# Shaping a nanobody against an SCP2 sterol-binding domain

The target is an SCP2 sterol-binding domain-containing protein from a Myxococcales bacterium: MPDASTSFTRDIPERIAKNPARASLIGATFVFRITGEGGGTWTVALKDNAGVVPGEAEDADCTLTMTHDAWREISDHPGRAMHHFTSGVVQVTGNAMLAIKLPAIIG

The starting nanobody is: QVQLQESGGGSVQAGGSLRLSCVASGSISGIVLMDWYRQAPGKQRELVAGIDSDGVTAYGDFVKGRFTISRDNAKNTVYLQMDSLKPEDTAVYYCAALVLNRSNELEVYWGHGTQVTVSS

Here is the predicted structure of the unmutated complex.
Amino acid sequence: MPDASTSFTRDIPERIAKNPARASLIGATFVFRITGEGGGTWTVALKDNAGVVPGEAEDADCTLTMTHDAWREISDHPGRAMHHFTSGVVQVTGNAMLAIKLPAIIG
Amino acid sequence: QVQLQESGGGSVQAGGSLRLSCVASGSISGIVLMDWYRQAPGKQRELVAGIDSDGVTAYGDFVKGRFTISRDNAKNTVYLQMDSLKPEDTAVYYCAALVLNRSNELEVYWGHGTQVTVSS
Repeated sequence: MPDASTSFTRDIPERIAKNPARASLIGATFVFRITGEGGGTWTVALKDNAGVVPGEAEDADCTLTMTHDAWREISDHPGRAMHHFTSGVVQVTGNAMLAIKLPAIIG
Repeated sequence: QVQLQESGGGSVQAGGSLRLSCVASGSISGIVLMDWYRQAPGKQRELVAGIDSDGVTAYGDFVKGRFTISRDNAKNTVYLQMDSLKPEDTAVYYCAALVLNRSNELEVYWGHGTQVTVSS
């Protein structure tokens, strides 16, 4: 499975590029904080001029925090995405309704 | 606020079956996911099964088709049918609800747990 850097620099941007209108319908900006070895922080904009940049945007609607290992497990088992919120593996601040919609777009 | 009440636990011999129930009450309109977790002594809590508001289910790898989660929306109840039970299934089983509140924040509520004991 790809590491977080590959996911945010290649895979997610490619998914956005395949259907930018669909990505922009979310109308929101997300920060992903991937902790631990091989992690990083990325901003995923799913609105006009959708894309992914490194770093944390100040105006993000939703911030998701998880370990790099958790990121890899979510990629391997996308049907378990919501259970990671229940277990506390993924921590969400801001508008969590937006986080629930993310697997449909970037997963 | 959401309250969860588990029932249906008990003792059974290996190869037997049990059916767990979890009744949700209170401010239940925001529930987006209902899960069963289990925890055996000395082990970490692990996902057994879950069902979301659309009826989509997920299972832990160890289940291997032996357990089935289902929902009765009229009774706000989630069931876990456990067949072909093994001594390794001995644990406390917890119901959990993931709730999206009116401020669009996630909250998690847990039941008190019900003991399942499988003897060889």

The site is mostly helical. Target residues Gly79 to Thr86 face the binder's framework and all its CDR loops, while CDR3 also reaches target Asn95, Ala96 and Met97. Numbering runs sequentially along each chain. All structures and effects here come from a structure prediction model, and real binding may differ.

## L33H and V108N

Binder Leu33 rests against target Met82 and His83, and binder Val108 against target Thr86. What happens when both become polar?

Predicted binding is reduced, and no reliable pose emerges. Lost hydrophobic contact is a possible cause, though the changes cannot be separated.

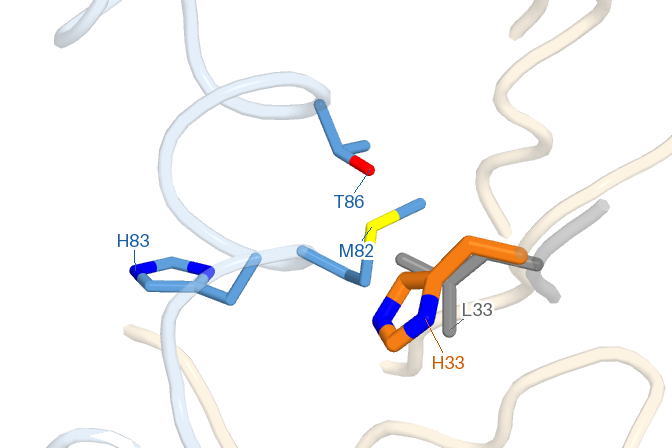
L33H beside target Met82, His83 and Thr86, with the old side chain gray, the new one orange and target residues blue. Each close-up shows one of several predicted models, with close polar atoms joined by dashes; the text counts only contacts that most of the models share.

## L100V and E105K

In CDR3, Leu100 lies against target Ala96 and Met97, while Glu105 grazes Ala96. How does a shorter side chain fare alongside a charge reversal?

The design scores above the start, and both changes carry forward. Val100 keeps only Met97, while Lys105 hydrogen-bonds to the backbone of target Gly94, which may outweigh the lost packing.

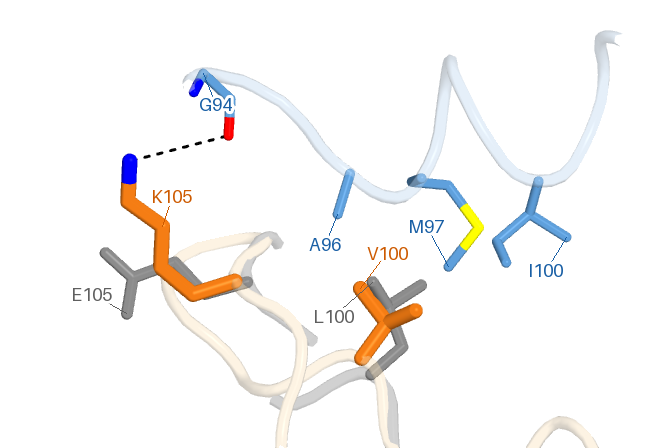
L100V and E105K with target Gly94, Ala96 and Met97.

## D52T and L106F

Binder Asp52 brushes target Met82, and binder Leu106 meets target Phe85, Val92 and Ala96. What do a threonine and an aromatic ring do here?

Predicted binding is essentially unchanged, so neither is kept. Phe106 extends to target Ile100 without evident benefit, and Thr52 still only brushes Met82.

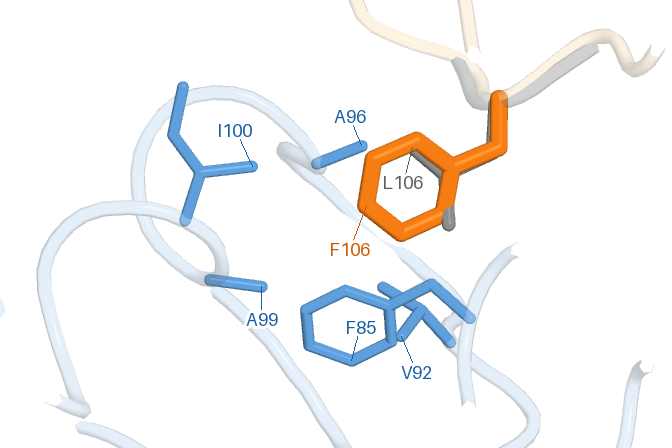
L106F among target Phe85, Val92, Ala96 and Ile100.

## D52T, L106F and V108S

What if the same pair comes with serine in place of binder Val108, which leans on target Thr86?

This scores below the best design so far. Ser108 hydrogen-bonds to the Thr86 backbone, but neither it nor binder Tyr37 now packs against that residue. Since the pair alone is neutral, serine appears costly in this setting.

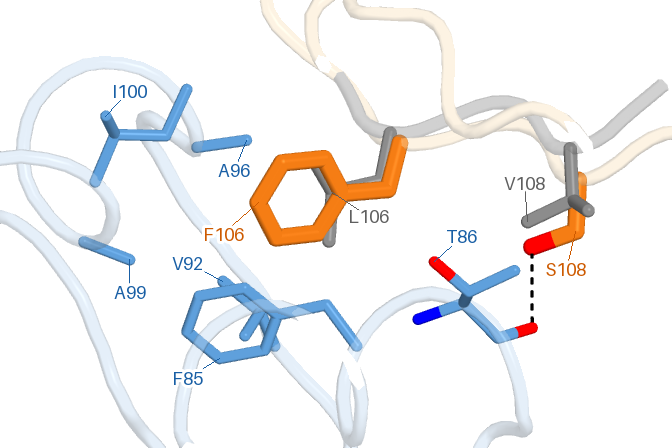
L106F and V108S with target Phe85, Thr86, Val92 and Ala96.

## V100L and V108S

Binder Val100 touches target Met97, and binder Val108 touches target Thr86. What comes of restoring leucine at 100 while placing serine at 108?

The predicted effect is negative. Leu100 regains target Ala96, and Ser108 again trades packing for a backbone hydrogen bond, probably a poor exchange in these surroundings.

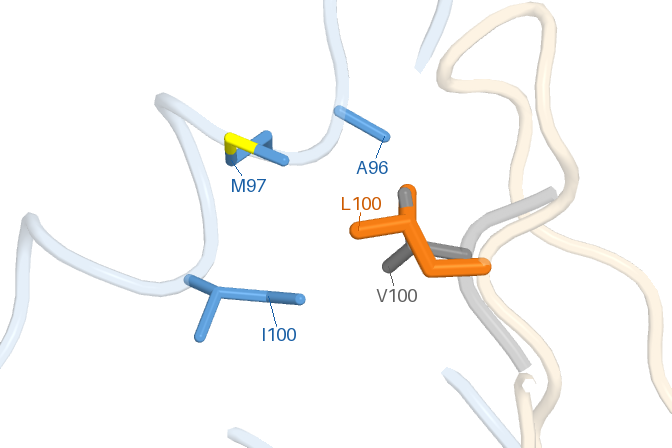
V100L beside target Ala96, Met97 and Ile100.

## L33A, D52T and L106F

Binder Leu33 contacts target Met82 and His83. What happens if it shrinks to alanine while D52T and L106F return, near target Met82 and Phe85 respectively?

Predicted binding is improved, and all three changes stay. Ala33 hardly reaches the target, binder Thr52 and Leu98 settle against Met82, and Phe106 adds target Ile100. L33A makes the difference from the neutral pair, perhaps by giving its neighbours room to approach the helix.

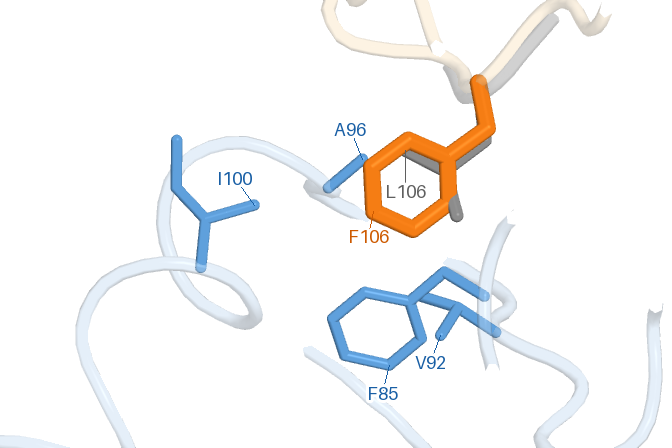
L106F with target Phe85, Val92, Ala96 and Ile100.

## I51L, L98A and N104G

Binder Ile51 skims target His83, and binder Leu98 lies across target Met82, Phe85 and Thr86. Binder Asn104 touches target Asn95 and bonds backbone to backbone with Ala96. What follows from reshaping the first and trimming the others?

The design scores far below the best so far and has no dependable pose. Removing Leu98's hydrophobic bulk could leave a cavity, and glycine could loosen CDR3.

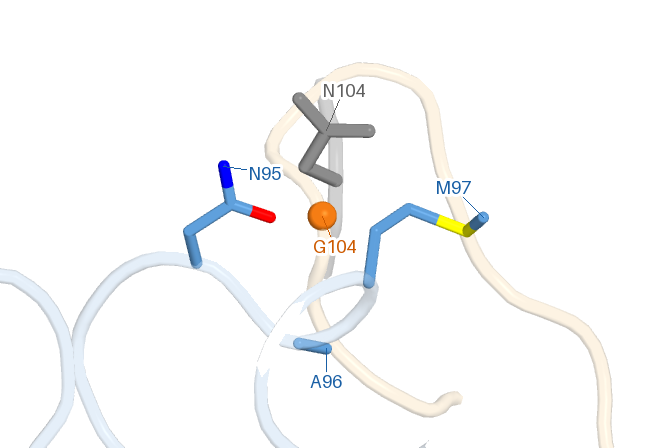
N104G laid onto the earlier pose, near target Asn95, Ala96 and Met97.

## D35E and L98V

Binder Asp35 hydrogen-bonds to target His83 and Thr86, on the helix that binder Leu98 also contacts. Does it matter if each keeps its chemistry but changes length?

Predicted binding is sharply reduced, and the binder cannot be placed with confidence. Either position, or both, may require a precise reach.

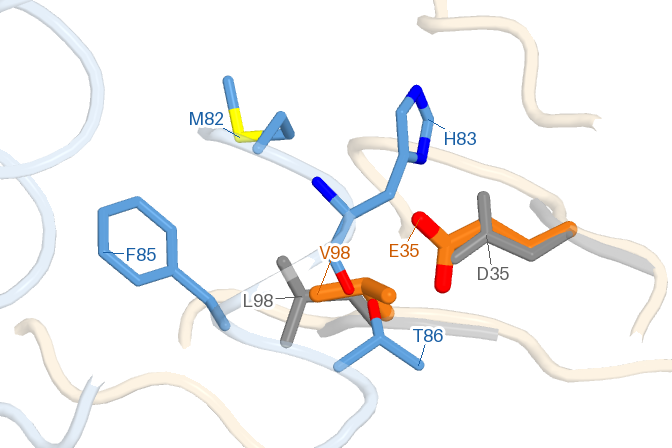
D35E and L98V laid onto the earlier pose, with target Met82, His83, Phe85 and Thr86.

## G50V and N104Q

Binder Gly50 sits just within reach of target His83, while binder Asn104 meets target Asn95 and Ala96. How does the interface respond when both grow?

The predicted effect is strongly negative. Gln104 keeps its contacts and adds a hydrogen bond to Asn95, while Val50 only grazes target Gly79, Arg80, Met82 and His83. These contacts do not explain the drop, though valine may crowd the helix.

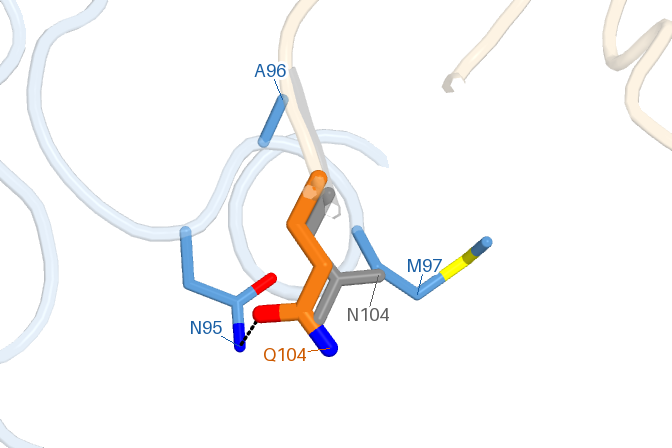
N104Q beside target Asn95, Ala96 and Met97.

## Y59F and V100E

Binder Tyr59 hydrogen-bonds through its backbone to target Arg80, and binder Val100 rests on target Met97. What if the first loses its hydroxyl and the second becomes acidic?

Predicted binding is greatly reduced, with no trustworthy pose. Phenylalanine could still make the backbone bond, so a charge beside hydrophobic Met97 is the likelier, though unproven, cause.

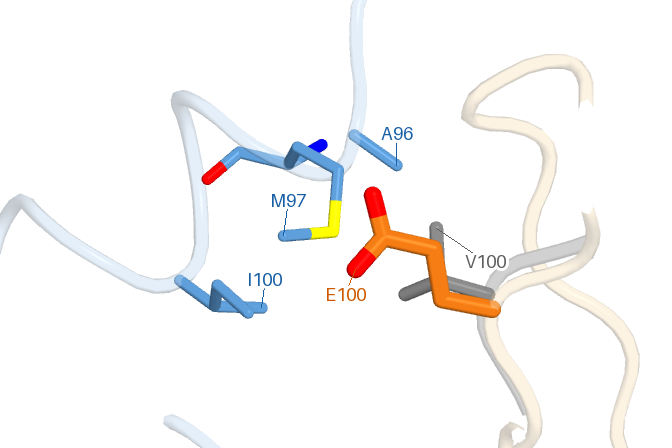
V100E laid onto the earlier pose, near target Ala96, Met97 and Ile100.

## V56N and V108S

Binder Val56 lightly touches target His83, and binder Val108 still sits against target Thr86. How do polar replacements for these valines fare?

They score above the best design so far and are kept. Asn56 has no stable target contact. Ser108 now both packs against Thr86 and bonds to its backbone, and binder Asp35 and Trp110 also gain packing there. This closer fit may explain why serine is now acceptable, although V56N could supply the gain.

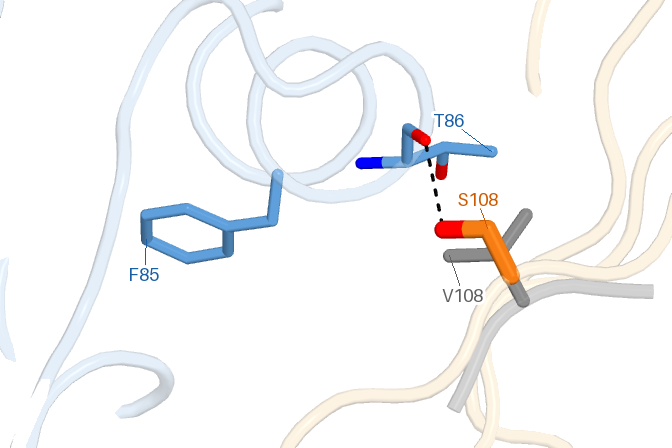
V108S with target Phe85 and Thr86.

## D35E and T52G

Binder Asp35 bonds to target His83 and Thr86, while binder Thr52 contacts target Met82. What results from lengthening the acid and removing the threonine side chain?

The predicted effect is large and negative. Glu35 keeps a bond to Thr86 but now bonds to the His83 backbone, which loses its bond from binder Tyr37. Gly52 lets go of Met82. The longer acid plausibly disturbs a closely fitted polar network.

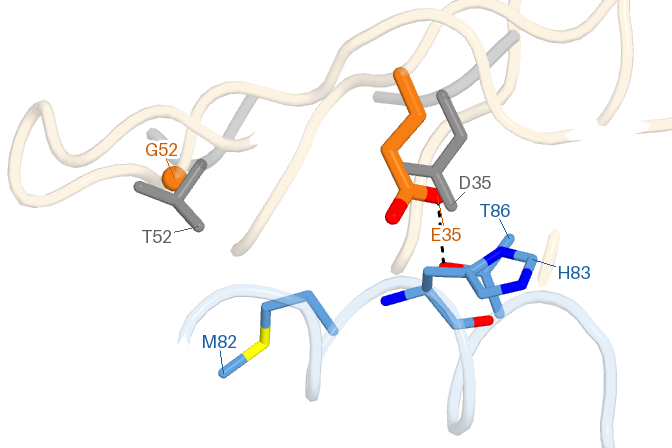
D35E and T52G with target Met82, His83 and Thr86.

## A33M and A97R

Binder Ala33 makes only glancing contact with target Met82 and His83, as binder Ala97 does with target Thr86. What do long side chains bring?

This design scores far below the best so far. Met33 reaches Met82 and His83, but binder Thr52 and Leu98 lose Met82, consistent with bulk at 33 holding them away. Arg97 finds no lasting target partner and may carry its own cost.

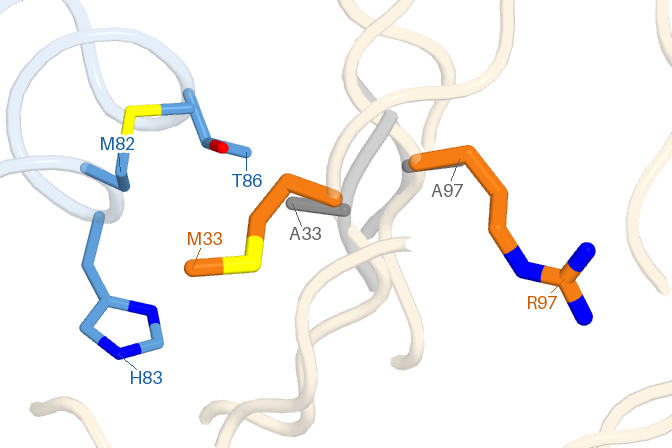
A33M and A97R near target Met82, His83 and Thr86.

## V99K and V100L

Binder Val99 has no consistent target contact, and its neighbour Val100 touches target Met97. What happens with lysine at 99 and leucine back at 100?

Predicted binding is improved, and both carry forward. Leu100 covers target Ala96 as well as Met97, while Lys99 makes no steady contact. Leucine has also appeared in a lower-scoring design, so the gain may depend on context or on an indirect effect of lysine.

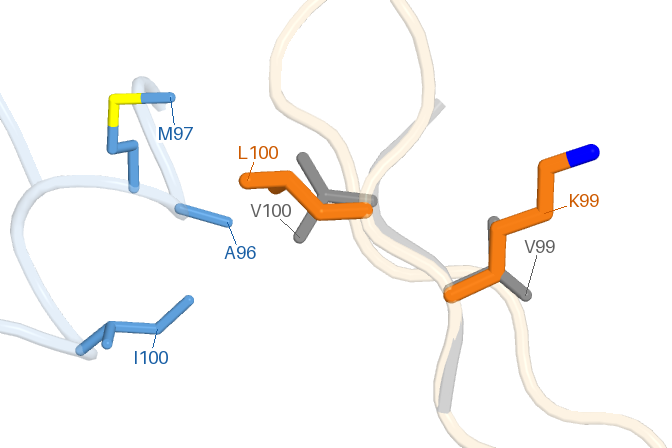
V99K and V100L with target Ala96, Met97 and Ile100.

## V32F, A33I and K105R

Binder Val32 grazes target Met82 and Ile100, binder Ala33 grazes target Met82 and His83, and binder Lys105 bonds to the target's Gly94 backbone. What if all three are enlarged?

Predicted binding is much reduced, and the pose becomes uncertain. Crowding near Met82 would fit the other results at 33, but no single change is isolated.

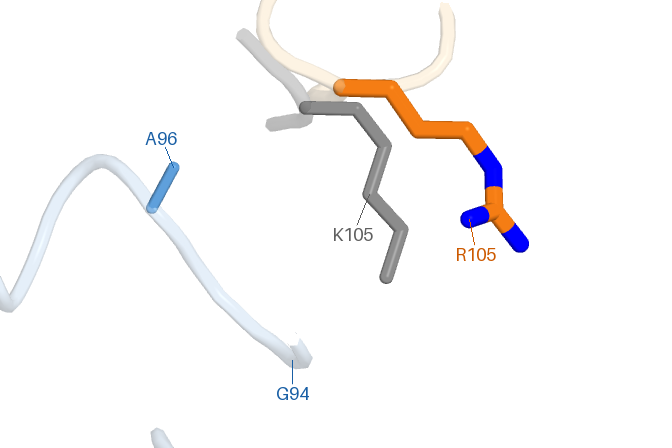
K105R laid onto the earlier pose, beside target Gly94 and Ala96.

## A58N and A97Y

Binder Ala58 rests against target Arg80, and binder Ala97 skims target Thr86. How do an amide and an aromatic ring compare with these alanines?

Predicted binding is about unchanged, and neither is adopted. Asn58 hydrogen-bonds to target His83 and the Gly79 backbone, while Tyr97 stays marginal. Binder Ser108 and Trp110 lose packing against Thr86, perhaps cancelling the gains.

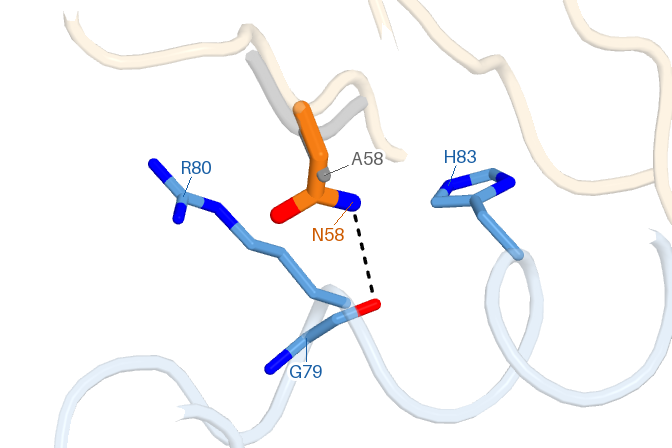
A58N with target Gly79, Arg80 and His83.

## The resulting design and what the target wants

The best design overall is: QVQLQESGGGSVQAGGSLRLSCVASGSISGIVAMDWYRQAPGKQRELVAGITSDGNTAYGDFVKGRFTISRDNAKNTVYLQMDSLKPEDTAVYYCAALKLNRSNKFESYWGHGTQVTVSS

It carries L33A, D52T, V56N, V99K, E105K, L106F and V108S, and scores far above the start with a confidently predicted interface.

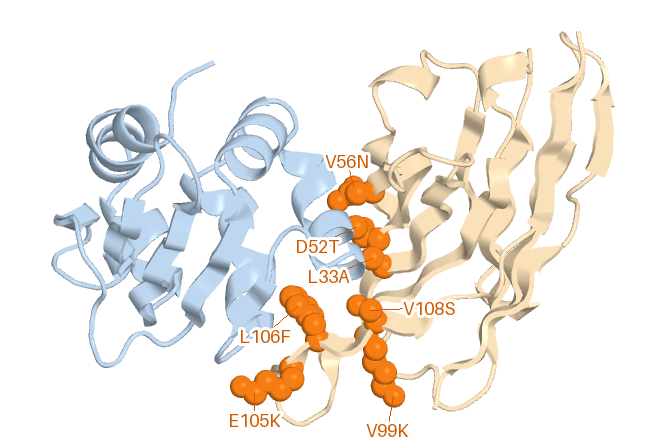
The final complex, with the target pale blue, the binder pale orange and side chains that differ from the start as orange spheres.

The predictions favor a closely fitted polar centre, with binder Asp35 bonding to target His83 and Thr86, and binder Tyr37 to the His83 backbone. To one side, binder Asp61 forms a salt bridge with target Arg80. To the other, binder Asn104 and Lys105 bond to the target backbone at Ala96 and Gly94.

The favored designs also cover the target's hydrophobic surface with CDR3: Leu98 on target Met82 and Phe85, leucine or valine at 100 on Met97, and Phe106 among Phe85, Val92, Ala96 and Ile100. A small residue at binder position 33 appears to help Thr52 and Leu98 close in, whereas serine at 108 depends on its surroundings.

Although the evidence comes from combined changes, the predictions argue against bulk at binder positions 33 and 50, a longer acid at 35, a shorter side chain at 98 and a negative charge at 100.